# Designing a minibinder against a gammaproteobacterial signal transduction protein

A largely nonpolar protein surface poses a problem of fit: burying it is favorable, but the side chains that cover it must match its shape and accommodate the charges at its edges. Here that surface is a mostly helical site on a signal transduction protein from Gammaproteobacteria, and the binder is a 93-residue miniprotein.

Target sequence: MLVKEIMTRAVKTITPETRLQEVASLMCLHRFSGLPVVEGDDKLLGILAERDVLRYLFPSIEDVMGGMSSLDFDSMEGDYKKILEKKAADMMTPGAITVSPDMPILKAVSVMARHNFRRIPVAEGDKLVGMISLGDIHRAIFMKSFSGS

Starting binder: QEPLSPPVIFALLFMMWIFRAMEEGDPEVFKFLLRAFRHFLRHGRRGGGFSKEEMEELAEFAAELHDDDDDDDEEMEEYMQELMRAIEEVMNQ

This is the structural model for those sequences.
């Protein structure tokens, strides 16, 4: 079973210039946990994960438990618009570890496990062609077992 | 539907932050973040706080997070209910 047989092809993407306001809408209202960052004809530049956004916006848990957070939140109203104008390029992880569409799914799982990724972009060269998750793979293996293995 | 204001978007991201902290499972972190969130809802918006309409949008988002959650995690359900109550408490003041 190959990655291209089970990958998601209709991938929502953003650009390096996409503002955090739009990113937040995609992540919060449309429940995208990670957004491939592309330019041109789907040239993959990197990934913007929900974790990257939250780490950019909010203090570490250690700082919050130390009492610094209350002072910051009281003063932040005027800064919301400025914060939400930050670009995907400012927050993204540059580069991406990918799998190919022709890769066997068990090899893709090995790549994901090595990097502790639950989701990984599928690329042909530098062109994004899909996304695949551990959930997608588990469902595909289950469905194959159910249908007569 | 009208575009969400910057403070409302930040409140949504704050709730996402609380939700992710809850998945890591430290009850003291959750309680601390929830207290910080209540403070933010009351004081983090100049001009008298969030409007009733804005608070209703936050409540709808929290309800969607709750509905999307896995029913097998009773501790997470309790945290989500506390988050929803915090929004309701501020909304009713």
């Amino acid at each position: 079973m190959l990655v291209k047989e089970i990958m998601t092809r209709a991938v929502k993407t953003i650009t390096p210039e996409t503002r955090l306001q739009e990113v937040a809408s995609l992540m919060c209202l449309h429940r995208f946990s990670g957004l491939p960052v592309v330019e041109g004809d789907d040239k993959l530049l990197g990934i913007l994960a929900e974790r990257d956004v939250l780490r950019y916006l909010f203090p570490s848990i250690e700082d919050v438990m130390g009492g610094m957070s209350s002072l910051d939140f009281d003063s932040m109203e005027g800064d919301y618009k400025k914060i939400l104008e930050k670009k995907a390029a400012d927050m993204m992880t540059p580069g991406a570890i990918t799998v190919s569409p022709d890769m066997p799914i068990l090899k893709a799982v090995s790549v994901m496990a090595r990097h502790n990724f639950r989701r990984i972009p599928v690329a042909e060269g530098d062109k994004l062609v899909g996304m695949i998750s551990l959930g997608d793979i588990h469902r595909a293996i289950f469905m194959k077992s159910f249908s007569g293995s | 539907q009208e575009p969400l204001s910057p403070p409302v978007i930040f409140a949504l991201l704050f709730m996402m932050w609380i939700f992710r902290a809850m998945e890591e499972g430290d009850p003291e972190v959750f309680k601390f973040l929830l207290r910080a969130f209540r403070h933010f809802l009351r004081h983090g918006r100049r001009g008298g706080g969030f409007s009733k309409e804005e608070m209703e949008e936050l409540a709808e988002f929290a309800a969607e997070l709750h509905d999307d959650d896995d029913d097998d995690d009773e501790e997470m359900e309790e945290y989500m209910q506390e988050l929803m109550r915090a929004i309701e408490e501020v909304m009713n003041q």

The binder's first helix lies along target residues including Cys28, Phe58 and Tyr80, with binder Arg20 forming a salt bridge to target Glu50. Its second helix reaches target Val64, Met65 and Tyr80. Every structure and outcome below is computed, and none is measured in the laboratory. Each trial edits the running best, initially the starting binder, and is compared with it.

## Trial 1: Phe32→Trp + Leu33→Val

Phe32→Trp + Leu33→Val, in the second helix, leaves predicted binding essentially unchanged. The larger ring keeps target Val64 and trades Met65 for Leu71, while Val33 gives up a marginal contact with target Ile61. One nonpolar contact seems to substitute for another.

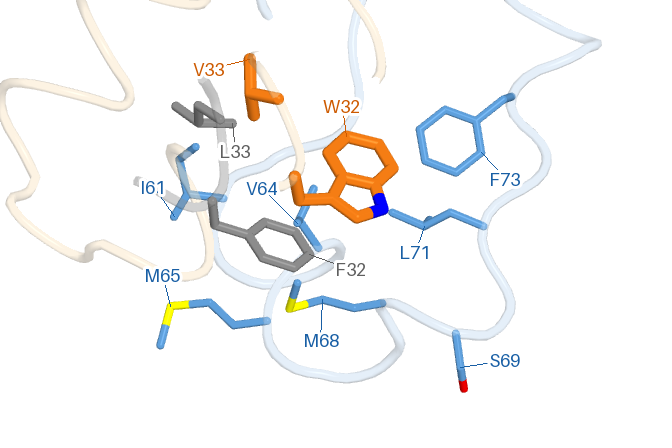
Phe32→Trp + Leu33→Val near target Ile61, Val64, Met65 and Leu71, with old side chains gray, new ones orange and target residues blue. Dashes in these pictures mark polar contacts in a single prediction; the text counts only contacts that most of the models share.

## Trial 2: Phe14→Gln + Trp17→Val

Phe14→Gln + Trp17→Val brings a large predicted loss. These first-helix rings had covered target Phe58, Pro59, Ile61 and Phe73; without them, the binder cannot be placed with confidence. A polar amide and a small branched side chain probably leave too much nonpolar surface uncovered, though their shares cannot be separated.

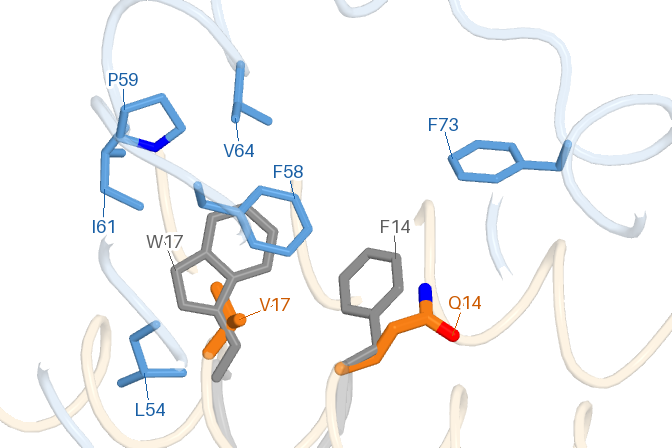
Phe14→Gln + Trp17→Val with target Phe58, Pro59, Ile61 and Phe73.

## Trial 3: Gly44→Ser + Arg45→Asn

With Gly44→Ser + Arg45→Asn, where the second helix ends, predicted affinity stays about level. Ser44 lacks the glycine's backbone hydrogen bond to target Tyr80, and Asn45 loses a faint contact with target Glu77. New contacts from binder Met16 to target Met27 and Leu54 may compensate.

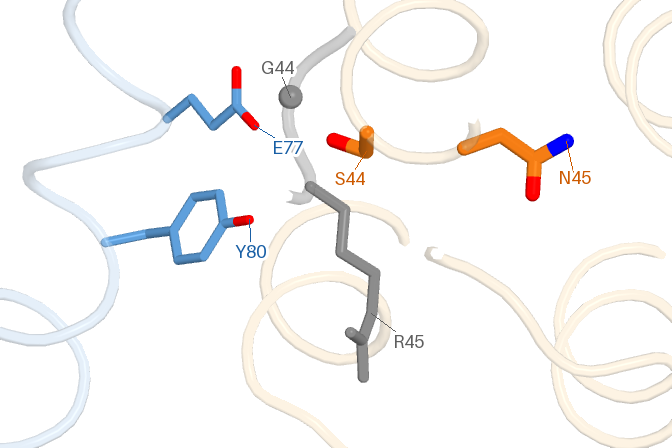
Gly44→Ser + Arg45→Asn near target Glu77 and Tyr80, with the old binder laid onto the new pose.

## Trial 4: Phe10→Met + Asp68→Glu

Phe10→Met + Asp68→Glu makes little difference to predicted binding. In the first helix, Met10 keeps target Tyr80 and reaches Leu84 but abandons Phe58 and Met76. The longer Glu68, in a loop, forms a salt bridge with target Arg31, which might offset the missing ring.

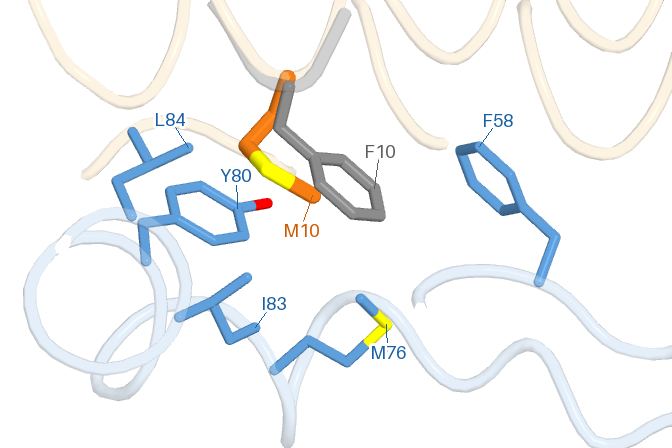
Phe10→Met among target Phe58, Met76, Tyr80 and Leu84.

## Trial 5: Leu33→Ile + Arg45→Lys

Leu33→Ile + Arg45→Lys yields neither a predicted gain nor a loss. Ile33 grazes target Ile61 as leucine did, and Lys45 has no lasting contact. Together with trials 1 and 3, this suggests that both positions are peripheral.

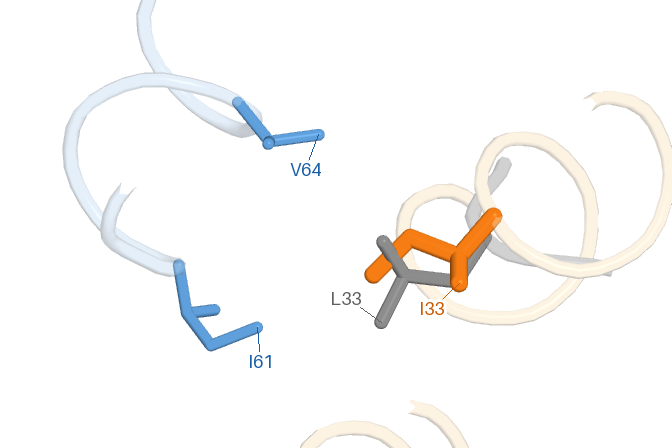
Leu33→Ile beside target Ile61 and Val64.

## Trial 6: Phe10→Met + Asp68→Asn

For Phe10→Met + Asp68→Asn, predicted binding is again about the same. Met10 makes the same exchange as before, while neutral Asn68 only brushes target Arg31. The salt bridge of trial 4 therefore seems unnecessary for tolerating methionine in this design.

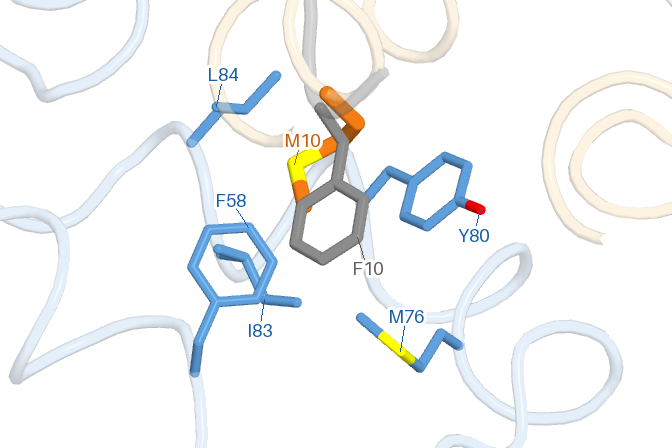
Phe10→Met with target Phe58, Met76, Tyr80 and Leu84.

## Trial 7: Pro6→Trp + Arg20→Lys

Pro6→Trp + Arg20→Lys is predicted to impair binding. Trp6, early in the first helix, spreads onto target Leu20, Gln21, Leu57 and Ile83, but Lys20 fails to keep the salt bridge to target Glu50. Lysine retains the charge without arginine's reach or broad hydrogen-bonding group. Either that loss or crowding by tryptophan could be responsible.

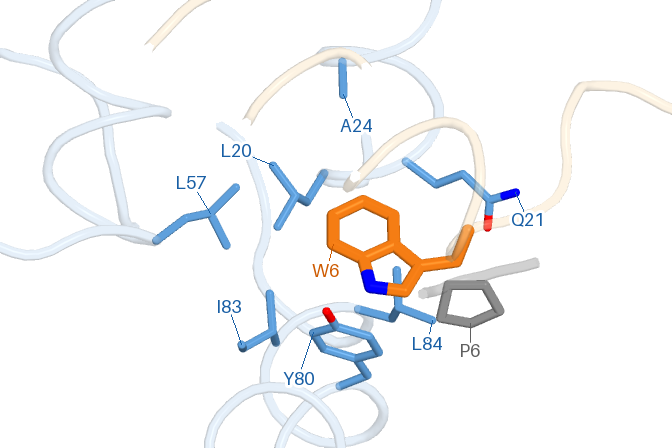
Pro6→Trp among target Leu20, Gln21, Leu57, Tyr80, Ile83 and Leu84.

## Trial 8: Ile9→Leu + Ala21→Val

Ile9→Leu + Ala21→Val, both in the first helix, is predicted to improve binding and becomes the running best. Leu9 keeps target Gln21 and exchanges Leu84 for Ala24, Cys28 and Ile83, while Val21 comes lightly against target Ile61, Val64 and Met65. The pose shifts, and binder Leu4 gains a backbone hydrogen bond to target Ser25. Leucine branches farther from the backbone than isoleucine and may seat the helix better, but neither edit is tested alone.

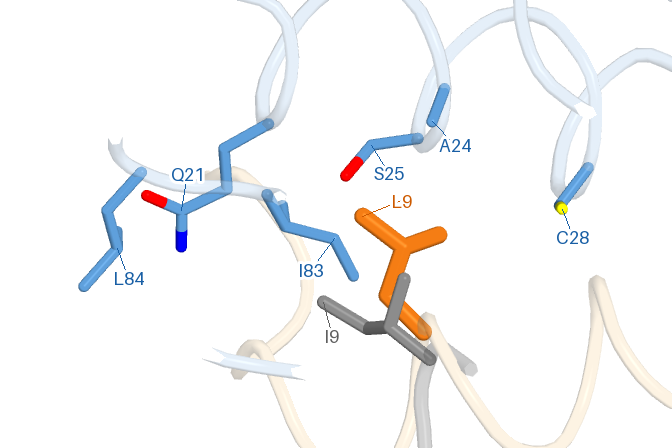
Ile9→Leu among target Gln21, Ala24, Cys28, Ile83 and Leu84.

## Trial 9: Phe10→Met + Arg20→Gln

Predicted affinity is lower with Phe10→Met + Arg20→Gln. In the shifted pose Phe10 lies against target Leu57, Phe58, Tyr80 and Ile83; methionine keeps only Tyr80 of these and adds Leu84. Neutral Gln20 cannot form the salt bridge to target Glu50, and binder Leu4 leaves target Ser25. Both edits plausibly contribute.

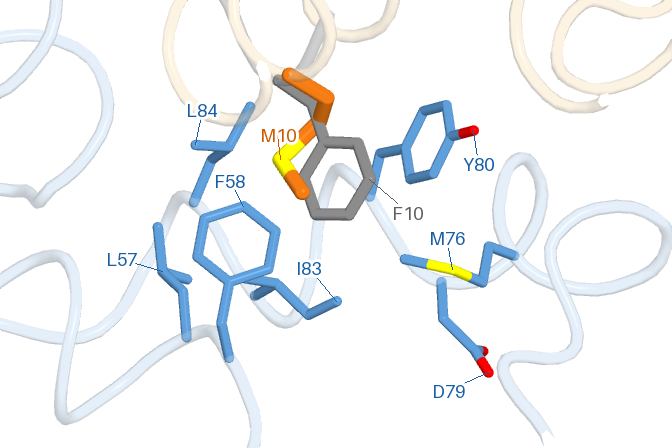
Phe10→Met near target Leu57, Phe58, Tyr80, Ile83 and Leu84.

## Trial 10: Phe10→Met + Asp68→Glu

Phe10→Met + Asp68→Glu, the pair from trial 4, now gives a predicted loss. Asp68 already forms a salt bridge to target Arg31 in this running best, so glutamate adds no new pairing. Met10 again forfeits target Leu57, Phe58 and Ile83, and the pose moves. The ring appears to matter more once Leu9 and Val21 are present.

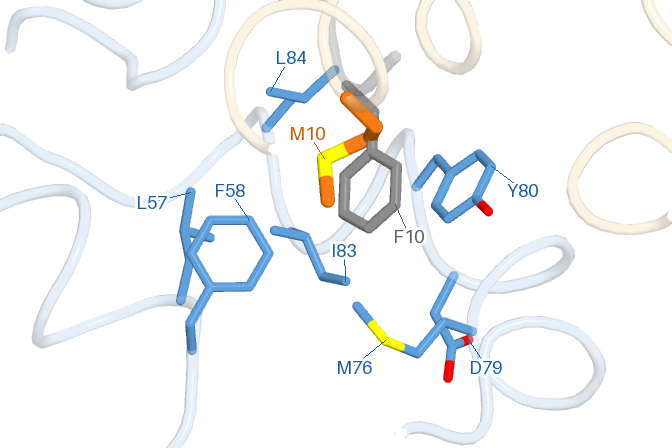
Phe10→Met with target Leu57, Phe58, Tyr80, Ile83 and Leu84.

## Trial 11: Pro7→Tyr + Phe10→Trp

The variant Pro7→Tyr + Phe10→Trp is predicted to bind more weakly. Tyr7 meets target Tyr80 as proline did, and Trp10 trades target Leu57 for Met76. Binder Leu4 loses target Ser25, and binder Pro6 loses target Gln21, suggesting that the added bulk displaces the start of the helix.

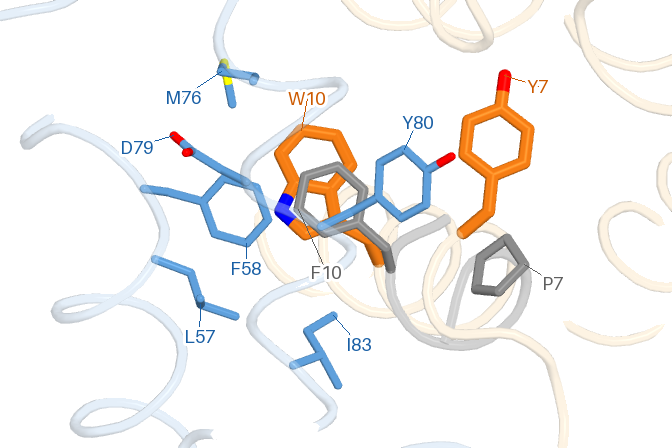
Pro7→Tyr + Phe10→Trp near target Leu57, Phe58, Met76 and Tyr80.

## Trial 12: Gly49→Glu + Asp68→Glu

The loop edits Gly49→Glu + Asp68→Glu produce a predicted gain and are carried forward into the running best. Their own contacts do not explain it: Glu49 makes no stable contact, and position 68 goes from a salt bridge with target Arg31 to a glancing touch. Elsewhere, binder Phe10 gains target Met76 and binder Trp17 gains target Leu54, so the effect may be indirect.

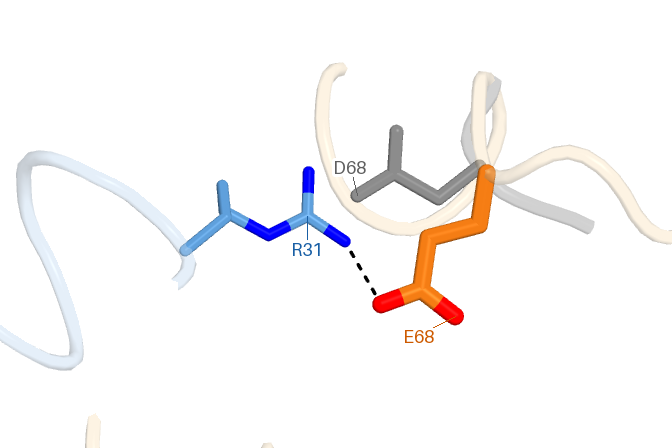
Asp68→Glu beside target Arg31.

## Trial 13: Leu4→Asp + Leu13→Phe

Predicted binding is sharply reduced by Leu4→Asp + Leu13→Phe. Leu4, in the N-terminal loop, had rested against target Ser25 and Leu29, with backbone hydrogen bonds to Gln21 and Ser25; charged Asp4 keeps none of this. Phe13 retains leucine's partners, target Ala24, Cys28, Val53, Leu54 and Phe58, and adds Leu57. The detached loop is a likely cost, although the ring may also crowd the first helix.

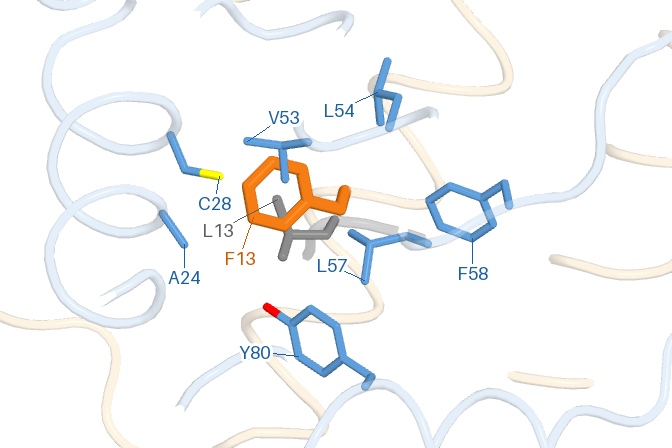
Leu13→Phe among target Ala24, Cys28, Val53, Leu54, Leu57 and Phe58.

## Trial 14: Glu2→Asn + Trp17→Tyr

Glu2→Asn + Trp17→Tyr lowers predicted affinity. Position 2 stays clear of the target in both forms. Tyr17 preserves contact with target Phe58 and Pro59, including the hydrogen bond to the Pro59 backbone, but misses Leu54, Val64 and Met76. Its single ring apparently spans too little of this patch.

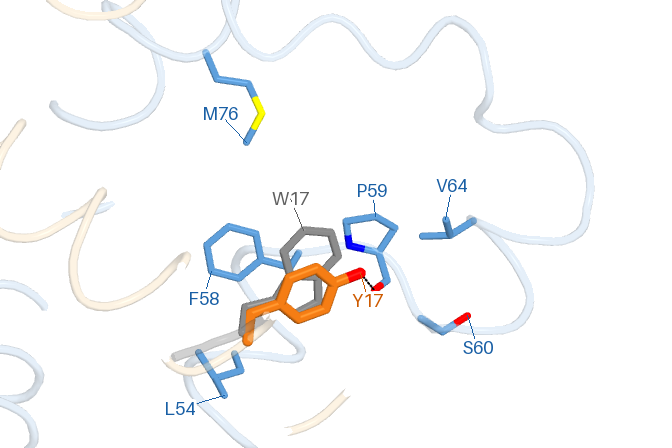
Trp17→Tyr with target Leu54, Phe58, Pro59, Val64 and Met76.

## Trial 15: Trp17→Tyr + Gly47→Lys

Trp17→Tyr + Gly47→Lys is also predicted to weaken binding. Loop position 47 has no persistent contact before or after, and Tyr17 sheds the same partners as in trial 14. The repeated outcome with a different accompanying edit points to the loss of tryptophan.

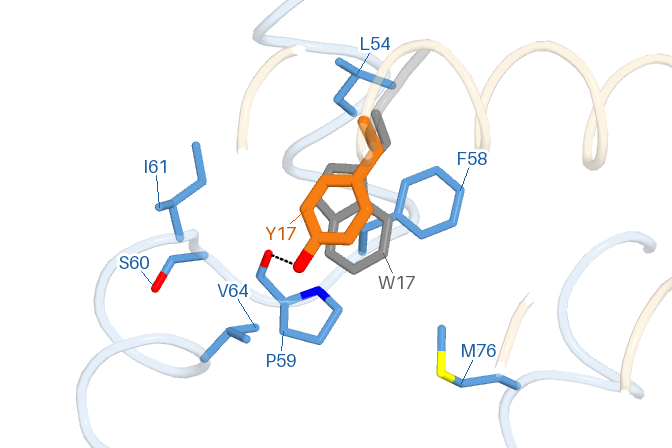
Trp17→Tyr near target Leu54, Phe58, Pro59, Val64 and Met76.

## Trial 16: Phe14→Trp + Glu24→Gln

A predicted loss follows Phe14→Trp + Glu24→Gln. Trp14 extends beyond target Phe58 to Phe73, Met76 and Glu77, and Gln24, late in the first helix, settles against target Ile61. Binder Arg46 loses its backbone hydrogen bond to target Tyr80, but the contacts otherwise leave the result unexplained.

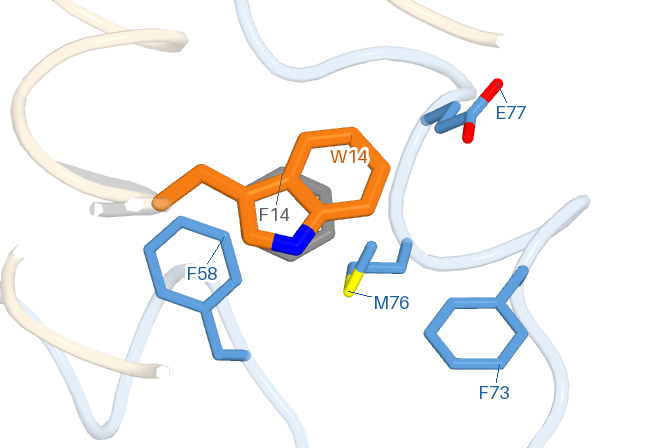
Phe14→Trp among target Phe58, Phe73, Met76 and Glu77.

## Trial 17: Leu13→Met + Val21→Ile

With Leu13→Met + Val21→Ile, the binder is predicted to bind much more weakly. Met13 adds target Leu57, as phenylalanine did, and Ile21 merely skims target Ile61, like valine. Meanwhile binder Leu4 loses its nonpolar contact with target Ser25, and binder Trp17 leaves target Leu54. A longer side chain at 13 may disturb the helix, though these small changes hardly explain so large a drop.

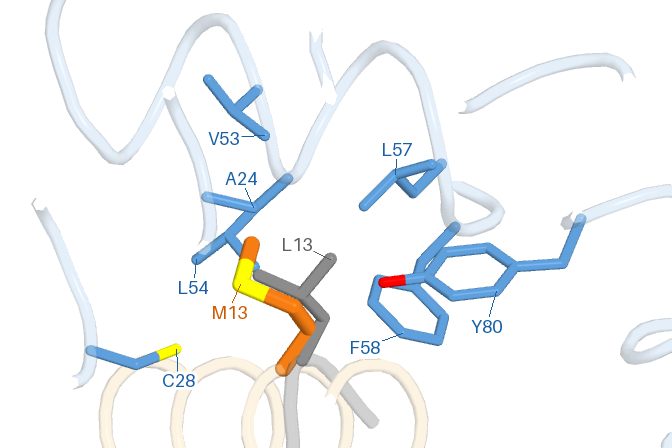
Leu13→Met among target Ala24, Cys28, Val53, Leu54, Leu57 and Phe58.

## Trial 18: Ser5→Met + Ala36→Met

Ser5→Met + Ala36→Met is predicted to impair binding severely. Met5, in the N-terminal loop, stays at the fringe of target Gln21. Met36, in the second helix, adds target Leu71 to alanine's contact with Phe73. Binder Pro6 and Pro7 lose target Tyr80, and binder Leu9 loses target Ile83, so extra bulk beside Phe73 may rearrange the interface; Met5 cannot be excluded as a cause.

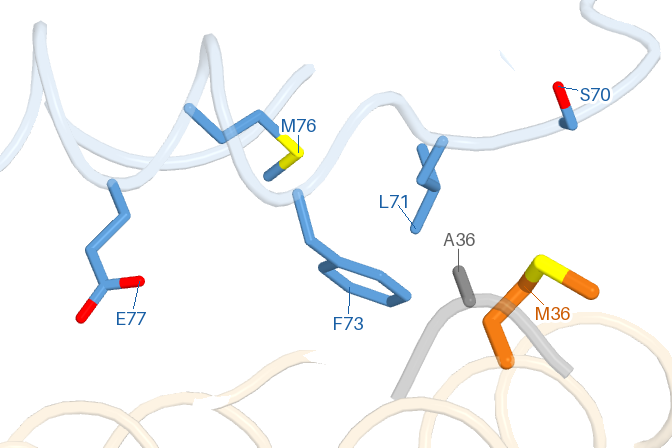
Ala36→Met beside target Leu71 and Phe73.

## The final design

The overall best is the design from trial 12, carrying Ile9→Leu + Ala21→Val + Gly49→Glu + Asp68→Glu. Its interface is modelled with confidence, and its predicted affinity is much higher than that of the starting binder.

Final binder: QEPLSPPVLFALLFMMWIFRVMEEGDPEVFKFLLRAFRHFLRHGRRGGEFSKEEMEELAEFAAELHDEDDDDDEEMEEYMQELMRAIEEVMNQ

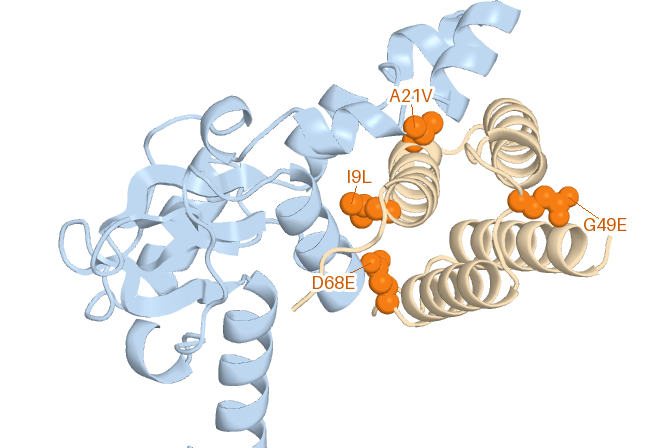
The final complex, with the target pale blue, the binder pale orange and side chains that differ from the start as orange spheres.

## What the target wants from a binder

The predictions favor a closely fitted nonpolar face on the binder's first helix: Leu9 against target Ala24, Cys28 and Ile83; Phe10 against target Phe58, Met76 and Tyr80; Leu13 against target Val53 and Leu54; Phe14 against target Phe58; and Trp17 spanning target Leu54, Pro59 and Val64. The evidence is clearest for tryptophan at 17, since every edit is made in a pair.

Around this core, they favor Leu4 held against target Ser25 and Leu29, Arg20 paired with target Glu50, and a small Ala36 beside target Phe73. Val21, Glu49 and Glu68 accompany predicted gains without firm contacts of their own. Binder positions 32, 33, 44 and 45 tolerate the replacements tried in the starting design.

The predictions argue against shrinking the core aromatics, placing aspartate at 4 or breaking the salt bridge to target Glu50. They also argue against adding bulk for the sake of contact: larger or longer side chains at binder positions 6, 13, 14 and 36 all touch more of the target, yet each appears in a variant predicted to bind more weakly.